User: My target is a flavodoxin family protein from Erysipelotrichaceae: MKYAVLFDSRTGNTAQIADEIRGTLTQERCVGFGLQPLTQPADVVFLGSWCDRGGFSEAMKKIIADIHHQKVALFATCGYGMERAYFQRIEAKLREQAGDNEVVACFVCQGKMPITVRRRYEELLKDEKMKDAARSMIANFDHALSHPDETDLKQAEAFALRVAAAVDPI

The starting binder is a nanobody: EVQLVESGGGQVETGGSLRLSCQASGSTSRIKTAAWFRQRPGKEREFVATIRYSGDRTTYGSSVKGRFTISRDNAKSTVYLQMNSLKPEDTAVYYCYAQTKSKNSWGQGTQVTVSS

The two are predicted to dock like this:
Amino acid sequence: MKYAVLFDSRTGNTAQIADEIRGTLTQERCVGFGLQPLTQPADVVFLGSWCDRGGFSEAMKKIIADIHHQKVALFATCGYGMERAYFQRIEAKLREQAGDNEVVACFVCQGKMPITVRRRYEELLKDEKMKDAARSMIANFDHALSHPDETDLKQAEAFALRVAAAVDPI
Amino acid sequence: EVQLVESGGGQVETGGSLRLSCQASGSTSRIKTAAWFRQRPGKEREFVATIRYSGDRTTYGSSVKGRFTISRDNAKSTVYLQMNSLKPEDTAVYYCYAQTKSKNSWGQGTQVTVSS
């Protein structure tokens, strides 16, 4: 199986998942890796980014716009991760953004955020109207600090193997 | 090249146990990852378990976690799947899978049947 892992990563979360995918699969069969156009034929293309307003980043959307009638596997890392239903909404949005491509599988996990985000939430604690929302945002931030964790990496491995099984004939 | 041969399949009652074996031959020192997949009647192949040889890291599908254990014996070039607390929905053909740096390989499969 020839594959590419095309991804947009701002803080390293998505790159960590992309590295796990390539580390799981036959590395010599990887025909592209990073934020770049698809330049060689592939049996499947992994497409990933950080979550931008619940979907792919603008840079990743530009890459996807030039990919058509291709088997694809979608992945994303998101700062918010306290609700299972949120990940389901992200997956639905990613599938919508895949256009005329055949989506084989989708994977979403939480990723850590920069400390400046927590400091901004801490300032919101001073506002009585925002106090409860700020506490919730801080709780999510603190939960995200360990992500992507070992469980997320194991799930990324399982995701890559499910894609391989769906694309490679027996 | 790596060739894989599964064994240890058969019929067992609900709640029973089976141990599947996958014997690898050929360039077995090049294997970096082994896995088990299964295909239930009328369903697509699904992931069951994997073991990465670097550090023996294991990962399980959600429907088998806590009941199945993947392991390997490097001296025998063999990968195992210990299946406990078997259910009728575990009835499937079980396939061994292996990856090297350059190739992936499948076994021919072994039938597991779990009766009520």

How does it sit?

Reply: All structures and outcomes here are predicted, not measured. Numbering runs sequentially along each chain, without an antibody scheme.

The binder's CDR2 arginines, R52 and R57, form salt bridges with target E20 and E157. Framework residues F37, F47, Y95 and W106 cover a nonpolar stretch of the target: A158, L161, A165 and I170. Binder K32 in CDR1 and Q99 in CDR3 reach the target around L25.

User: The first mutant changes T to N at position 33 and R to L at position 52. Binder T33 grazes target T24, while R52 hydrogen-bonds to it alongside those salt bridges. Does the binder become less sticky?

Reply: Yes, it is predicted to be less sticky, so the starting design remains the current lead. No reliable pose emerges. Leucine cannot form salt bridges, a plausible cause, though either replacement could contribute.

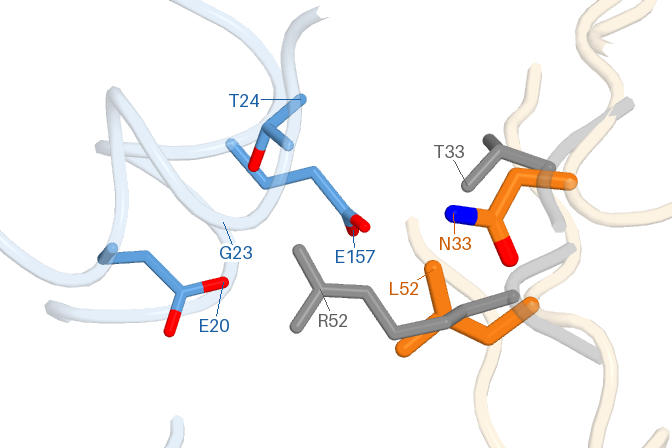
Replacements R to L at 52 and T to N at 33, overlaid on the earlier pose, with old side chains gray, new ones orange and target E20, T24 and E157 blue. Each close-up shows one of several predicted models, with close polar atoms joined by dashes; only those that persist from model to model count as bonds in the text.

User: In CDR2, T50 rests against target E157 and L161. Would T to R at position 50 leave binding unaffected?

Reply: No, predicted binding drops sharply. The placement is uncertain, but arginine may be too bulky for this spot against the helix.

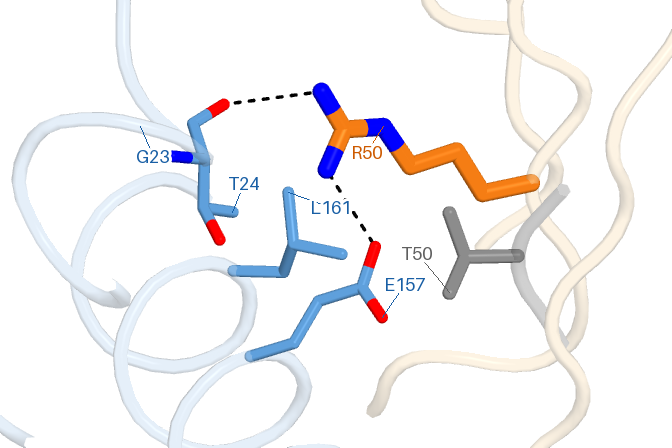
T to R at 50, near target E157 and L161.

User: Binder T58 brushes target K154, and N104 hydrogen-bonds to target D168. Summarise the consequence of T to V at position 58 with N to T at position 104.

Reply: Greatly reduced binding is predicted. Without a dependable pose, neither replacement can be singled out.

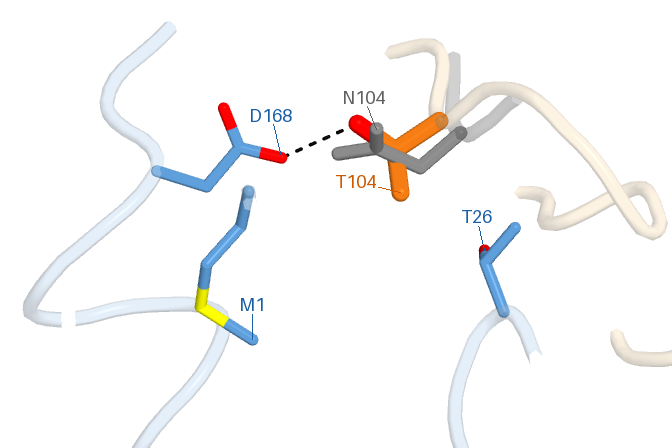
N to T at 104, near target T26 and D168.

User: Binder R52 pairs with target E20 and E157. With Y in its place, that is, R to Y at position 52, is the binder less sticky?

Reply: Yes, far less in the prediction, with no settled pose. Tyrosine can hydrogen-bond, but these acids probably need a positive partner.

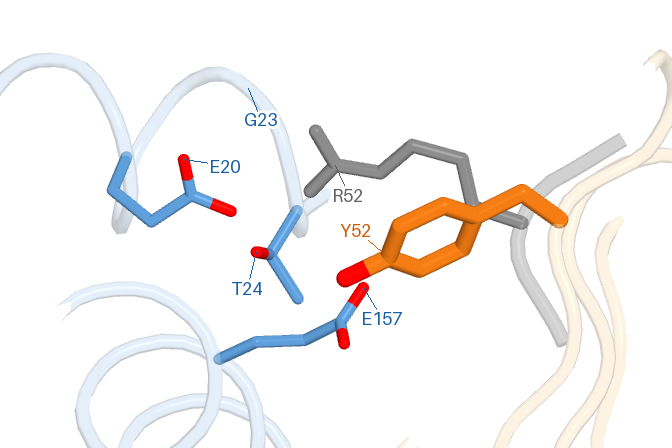
R to Y at 52, overlaid on the earlier pose near target E20 and E157.

User: In CDR3, Y97 only skims target L161, A164 and D168. Is it true that Y to R at position 97 leaves binding unaffected?

Reply: No, predicted binding rises, and this becomes the current lead. R97 forms a salt bridge with target D168, likely a better use of the position than a loosely placed ring. Binder Q99 gains hydrogen bonds to the backbone of target T24 and L25, and binder K101 settles against target E28, although K32 loses its bond to target G23.

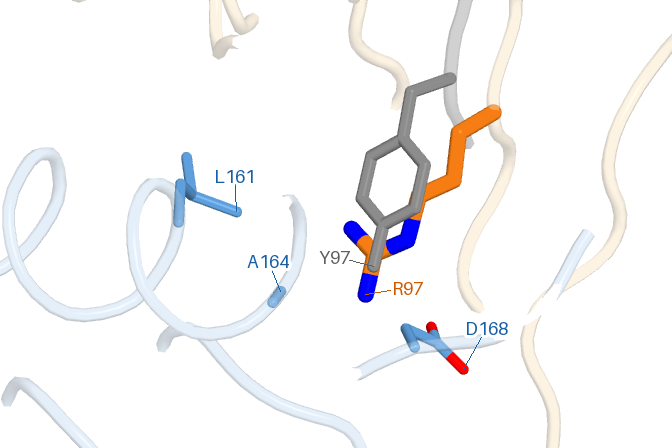
Y to R at 97, near target L161, A164 and D168.

User: Binder R57 bridges target E20 and E157 and leans on K154, while binder S102 grazes target T26, E28 and R29. Summarise R to N at position 57 with S to K at position 102.

Reply: Much weaker predicted binding than the current lead, with no trustworthy pose. Losing the charge at 57 is a plausible cause, but the lysine may also matter.

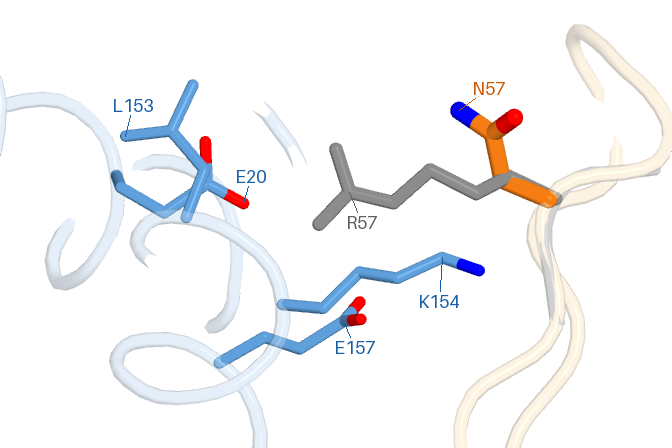
R to N at 57, overlaid on the earlier pose near target E20, K154 and E157.

User: Binder K101 lies against target E28, their backbones hydrogen-bonded. Does K to R at position 101 make it less sticky?

Reply: Yes, much less by prediction, and the pose is unresolved. Since the charge is preserved, the contacts offer no clear explanation.

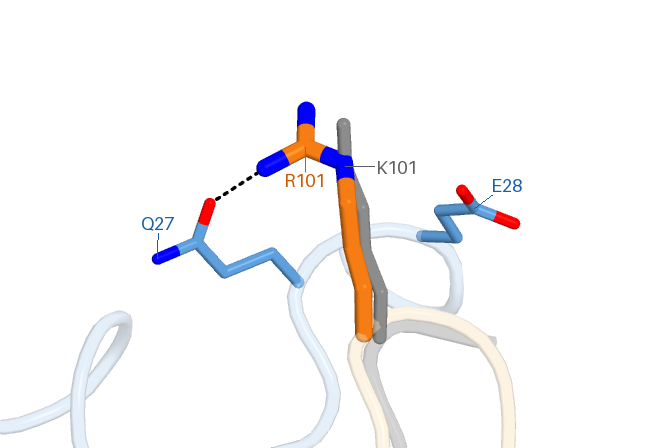
K to R at 101, near target Q27 and E28.

User: Binder T50 contacts target E157 and L161, and S102 lightly touches target T26, E28 and R29. Would T to S at position 50 with S to D at position 102 leave binding unaffected?

Reply: No, modelled binding falls steeply, with no reliable placement. Serine may give up useful packing, or aspartate may repel target E28.

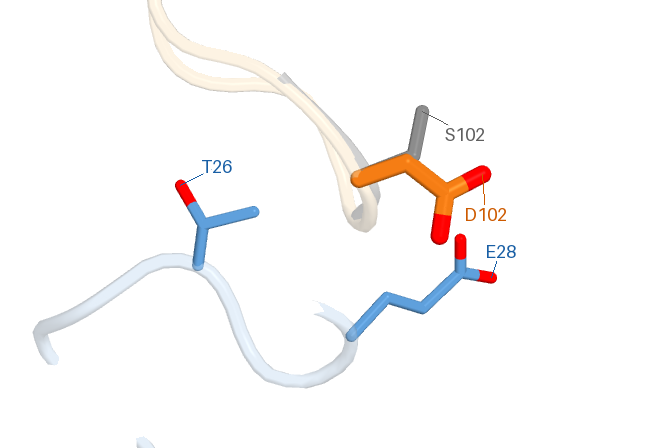
S to D at 102, overlaid on the earlier pose near target T26 and E28.

User: Binder Q99 rests on target L25 and bonds to the backbone there and at T24. Summarise Q to I at position 99.

Reply: Greatly reduced predicted binding, without a convincing pose. Isoleucine's side chain cannot make those hydrogen bonds, which may matter in this particular design.

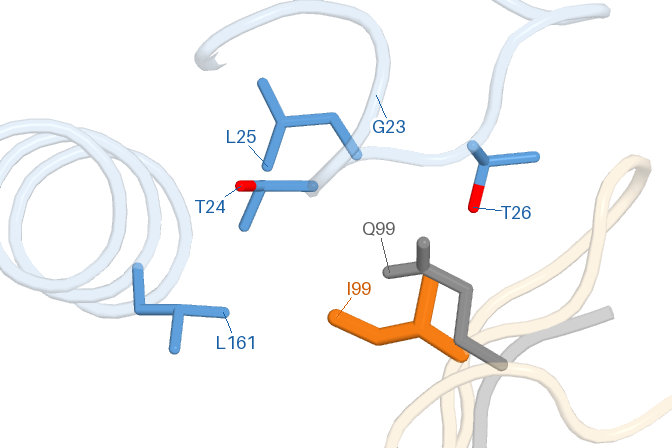
Q to I at 99, near target T24, L25 and T26.

User: With R97 present, does R to Y at position 52, removing the bridges to target E20 and E157, make the binder less sticky?

Reply: Yes, predicted binding is again far weaker and the pose uncertain. The added salt bridge at 97 apparently cannot compensate.

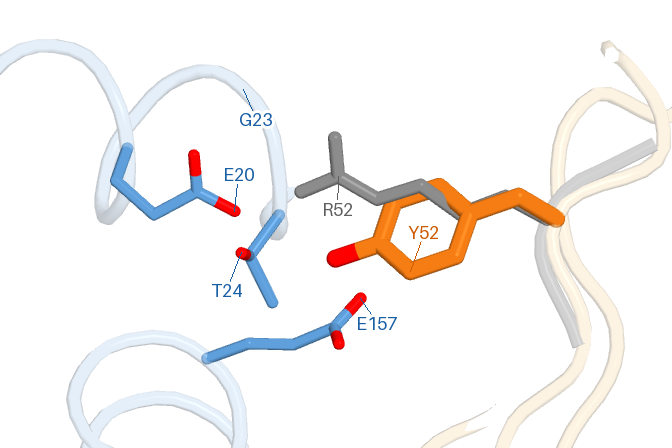
R to Y at 52, overlaid on the earlier pose near target E20, T24 and E157.

User: Binder T59 leans on target K154 and hydrogen-bonds to E157, while S102 skims the target around E28. Is binding unaffected by T to K at position 59 with S to N at position 102?

Reply: No, it is expected to drop heavily, and no clear pose emerges. The lysine might repel target K154, though its effect is not isolated.

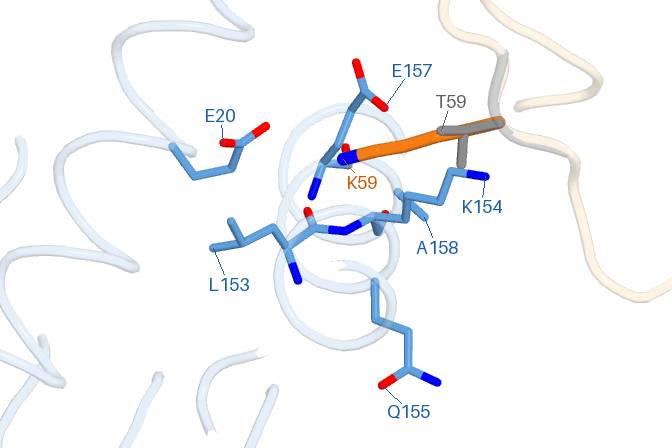
T to K at 59, overlaid on the earlier pose near target K154 and E157.

User: In the current lead, N104 hydrogen-bonds to target T26 and D168. Summarise N to A at position 104.

Reply: Enhanced predicted binding, so A104 joins R97 in the current lead. Alanine hardly reaches either partner, but binder Q99 gains a hydrogen bond to target T26, and F47 now meets target R162. The smaller side chain may let CDR3 settle better.

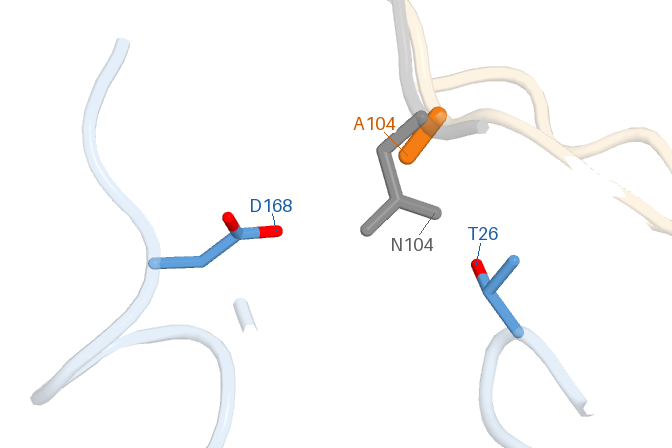
N to A at 104, near target T26 and D168.

User: Binder S102 makes only glancing contact with target T26 and E28. Does S to G at position 102 make it less sticky?

Reply: Yes, far less in the prediction, with no dependable pose. Such slight contacts don't explain that; glycine may make the loop too flexible.

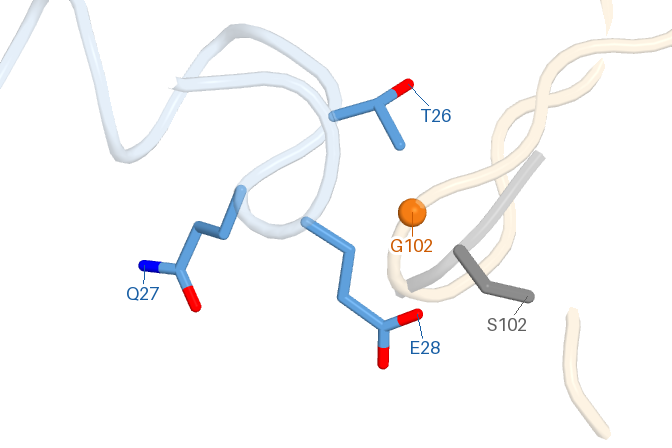
S to G at 102, overlaid on the earlier pose near target T26 and E28.

User: Binder Q99 now hydrogen-bonds to target T24, L25 and T26, and K103 just brushes T26. Would Q to I at position 99 with K to R at position 103 leave binding unaffected?

Reply: No, predicted binding rises greatly, and both enter the current lead. I99 lies against target L25, while R103 only grazes T26. Binder K32 gains hydrogen bonds to the backbone of target G23, T24 and L25, and R45 loses its packing against target A165.

Isoleucine may supply nonpolar contact while freeing that backbone for K32. Yet alone it hurt earlier, so any benefit seems to depend on A104, R103 or both.

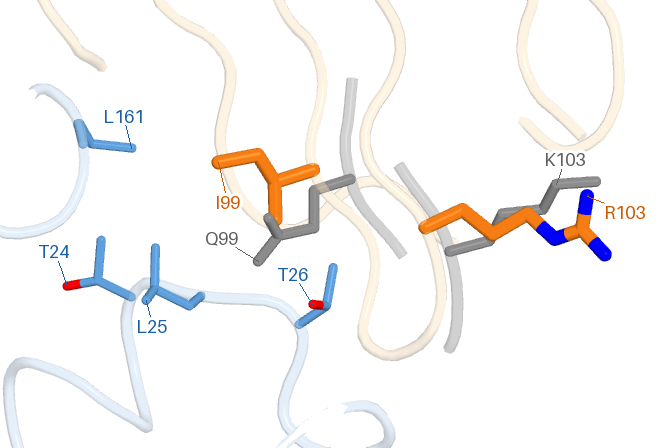
Q to I at 99 and K to R at 103, near target T24, L25 and T26.

User: Binder K101 now shares backbone hydrogen bonds with target Q27 and E28 and rests on E28. Summarise K to R at position 101 here.

Reply: Essentially unaltered predicted binding, so the current lead keeps lysine. Arginine retains those contacts, adds packing against Q27 and forms a salt bridge with E28, without evident gain. Its earlier penalty apparently depends on the surrounding loop.

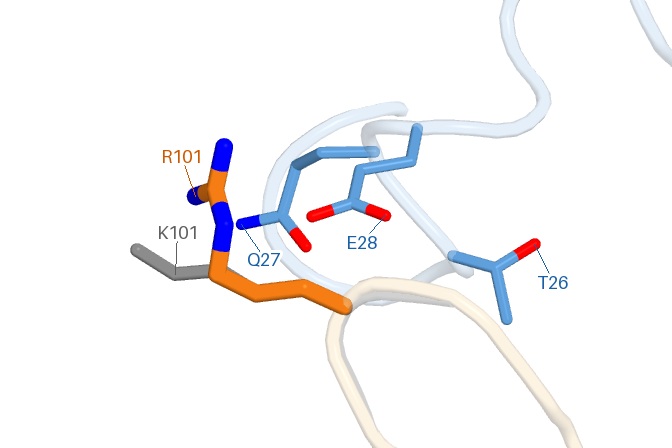
K to R at 101, near target T26, Q27 and E28.

User: Binder R97 pairs with target D168. Does R to S at position 97 make it less sticky?

Reply: Yes, predicted binding is much weaker, with no secure pose. Serine is short and uncharged, so the lost salt bridge is the likely cause.

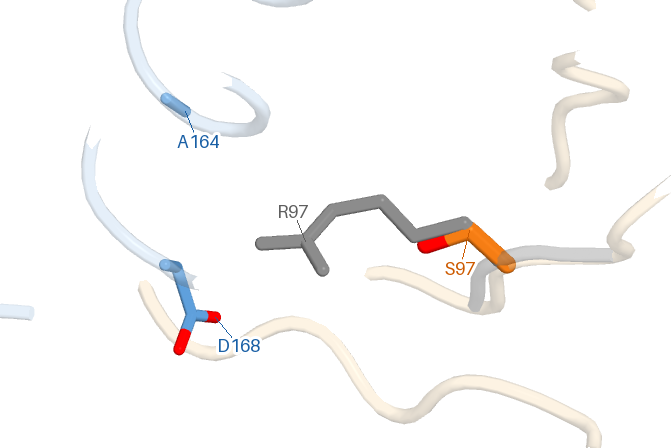
R to S at 97, overlaid on the earlier pose near target A164 and D168.

User: Which design is best overall?

Reply: The one carrying R97, I99, R103 and A104, all in CDR3. Its interface is confidently modelled, and its predicted binding is far better than the starting design's.

Its sequence is: EVQLVESGGGQVETGGSLRLSCQASGSTSRIKTAAWFRQRPGKEREFVATIRYSGDRTTYGSSVKGRFTISRDNAKSTVYLQMNSLKPEDTAVYYCRAITKSRASWGQGTQVTVSS

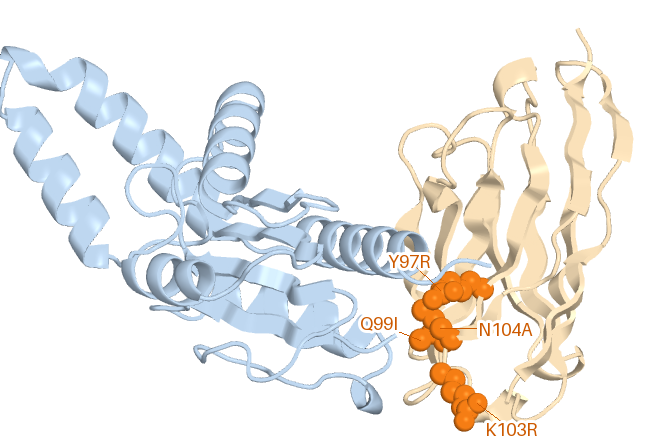
The final complex, target pale blue and binder pale orange, with side chains that differ from the start as orange spheres.

User: What does this target want from a binder?

Reply: The predictions favor arginines facing its acids: binder R52 and R57 at target E20 and E157, and R97 at target D168. Framework aromatics at 37, 47, 95 and 106 cover the nonpolar stretch, and K32 bonds to the target backbone, though none of these is varied. In CDR3, they favor a small alanine at 104 and, alongside it, nonpolar I99 together with R103.

They argue against removing the charge at 52 or 97, putting a bulky arginine at 50, or using glycine at 102. Keeping R57 and the small, polar T59 also looks prudent, although that evidence comes from paired replacements. At 99 and 101, avoid assuming that a replacement's predicted effect carries over once its neighbors change.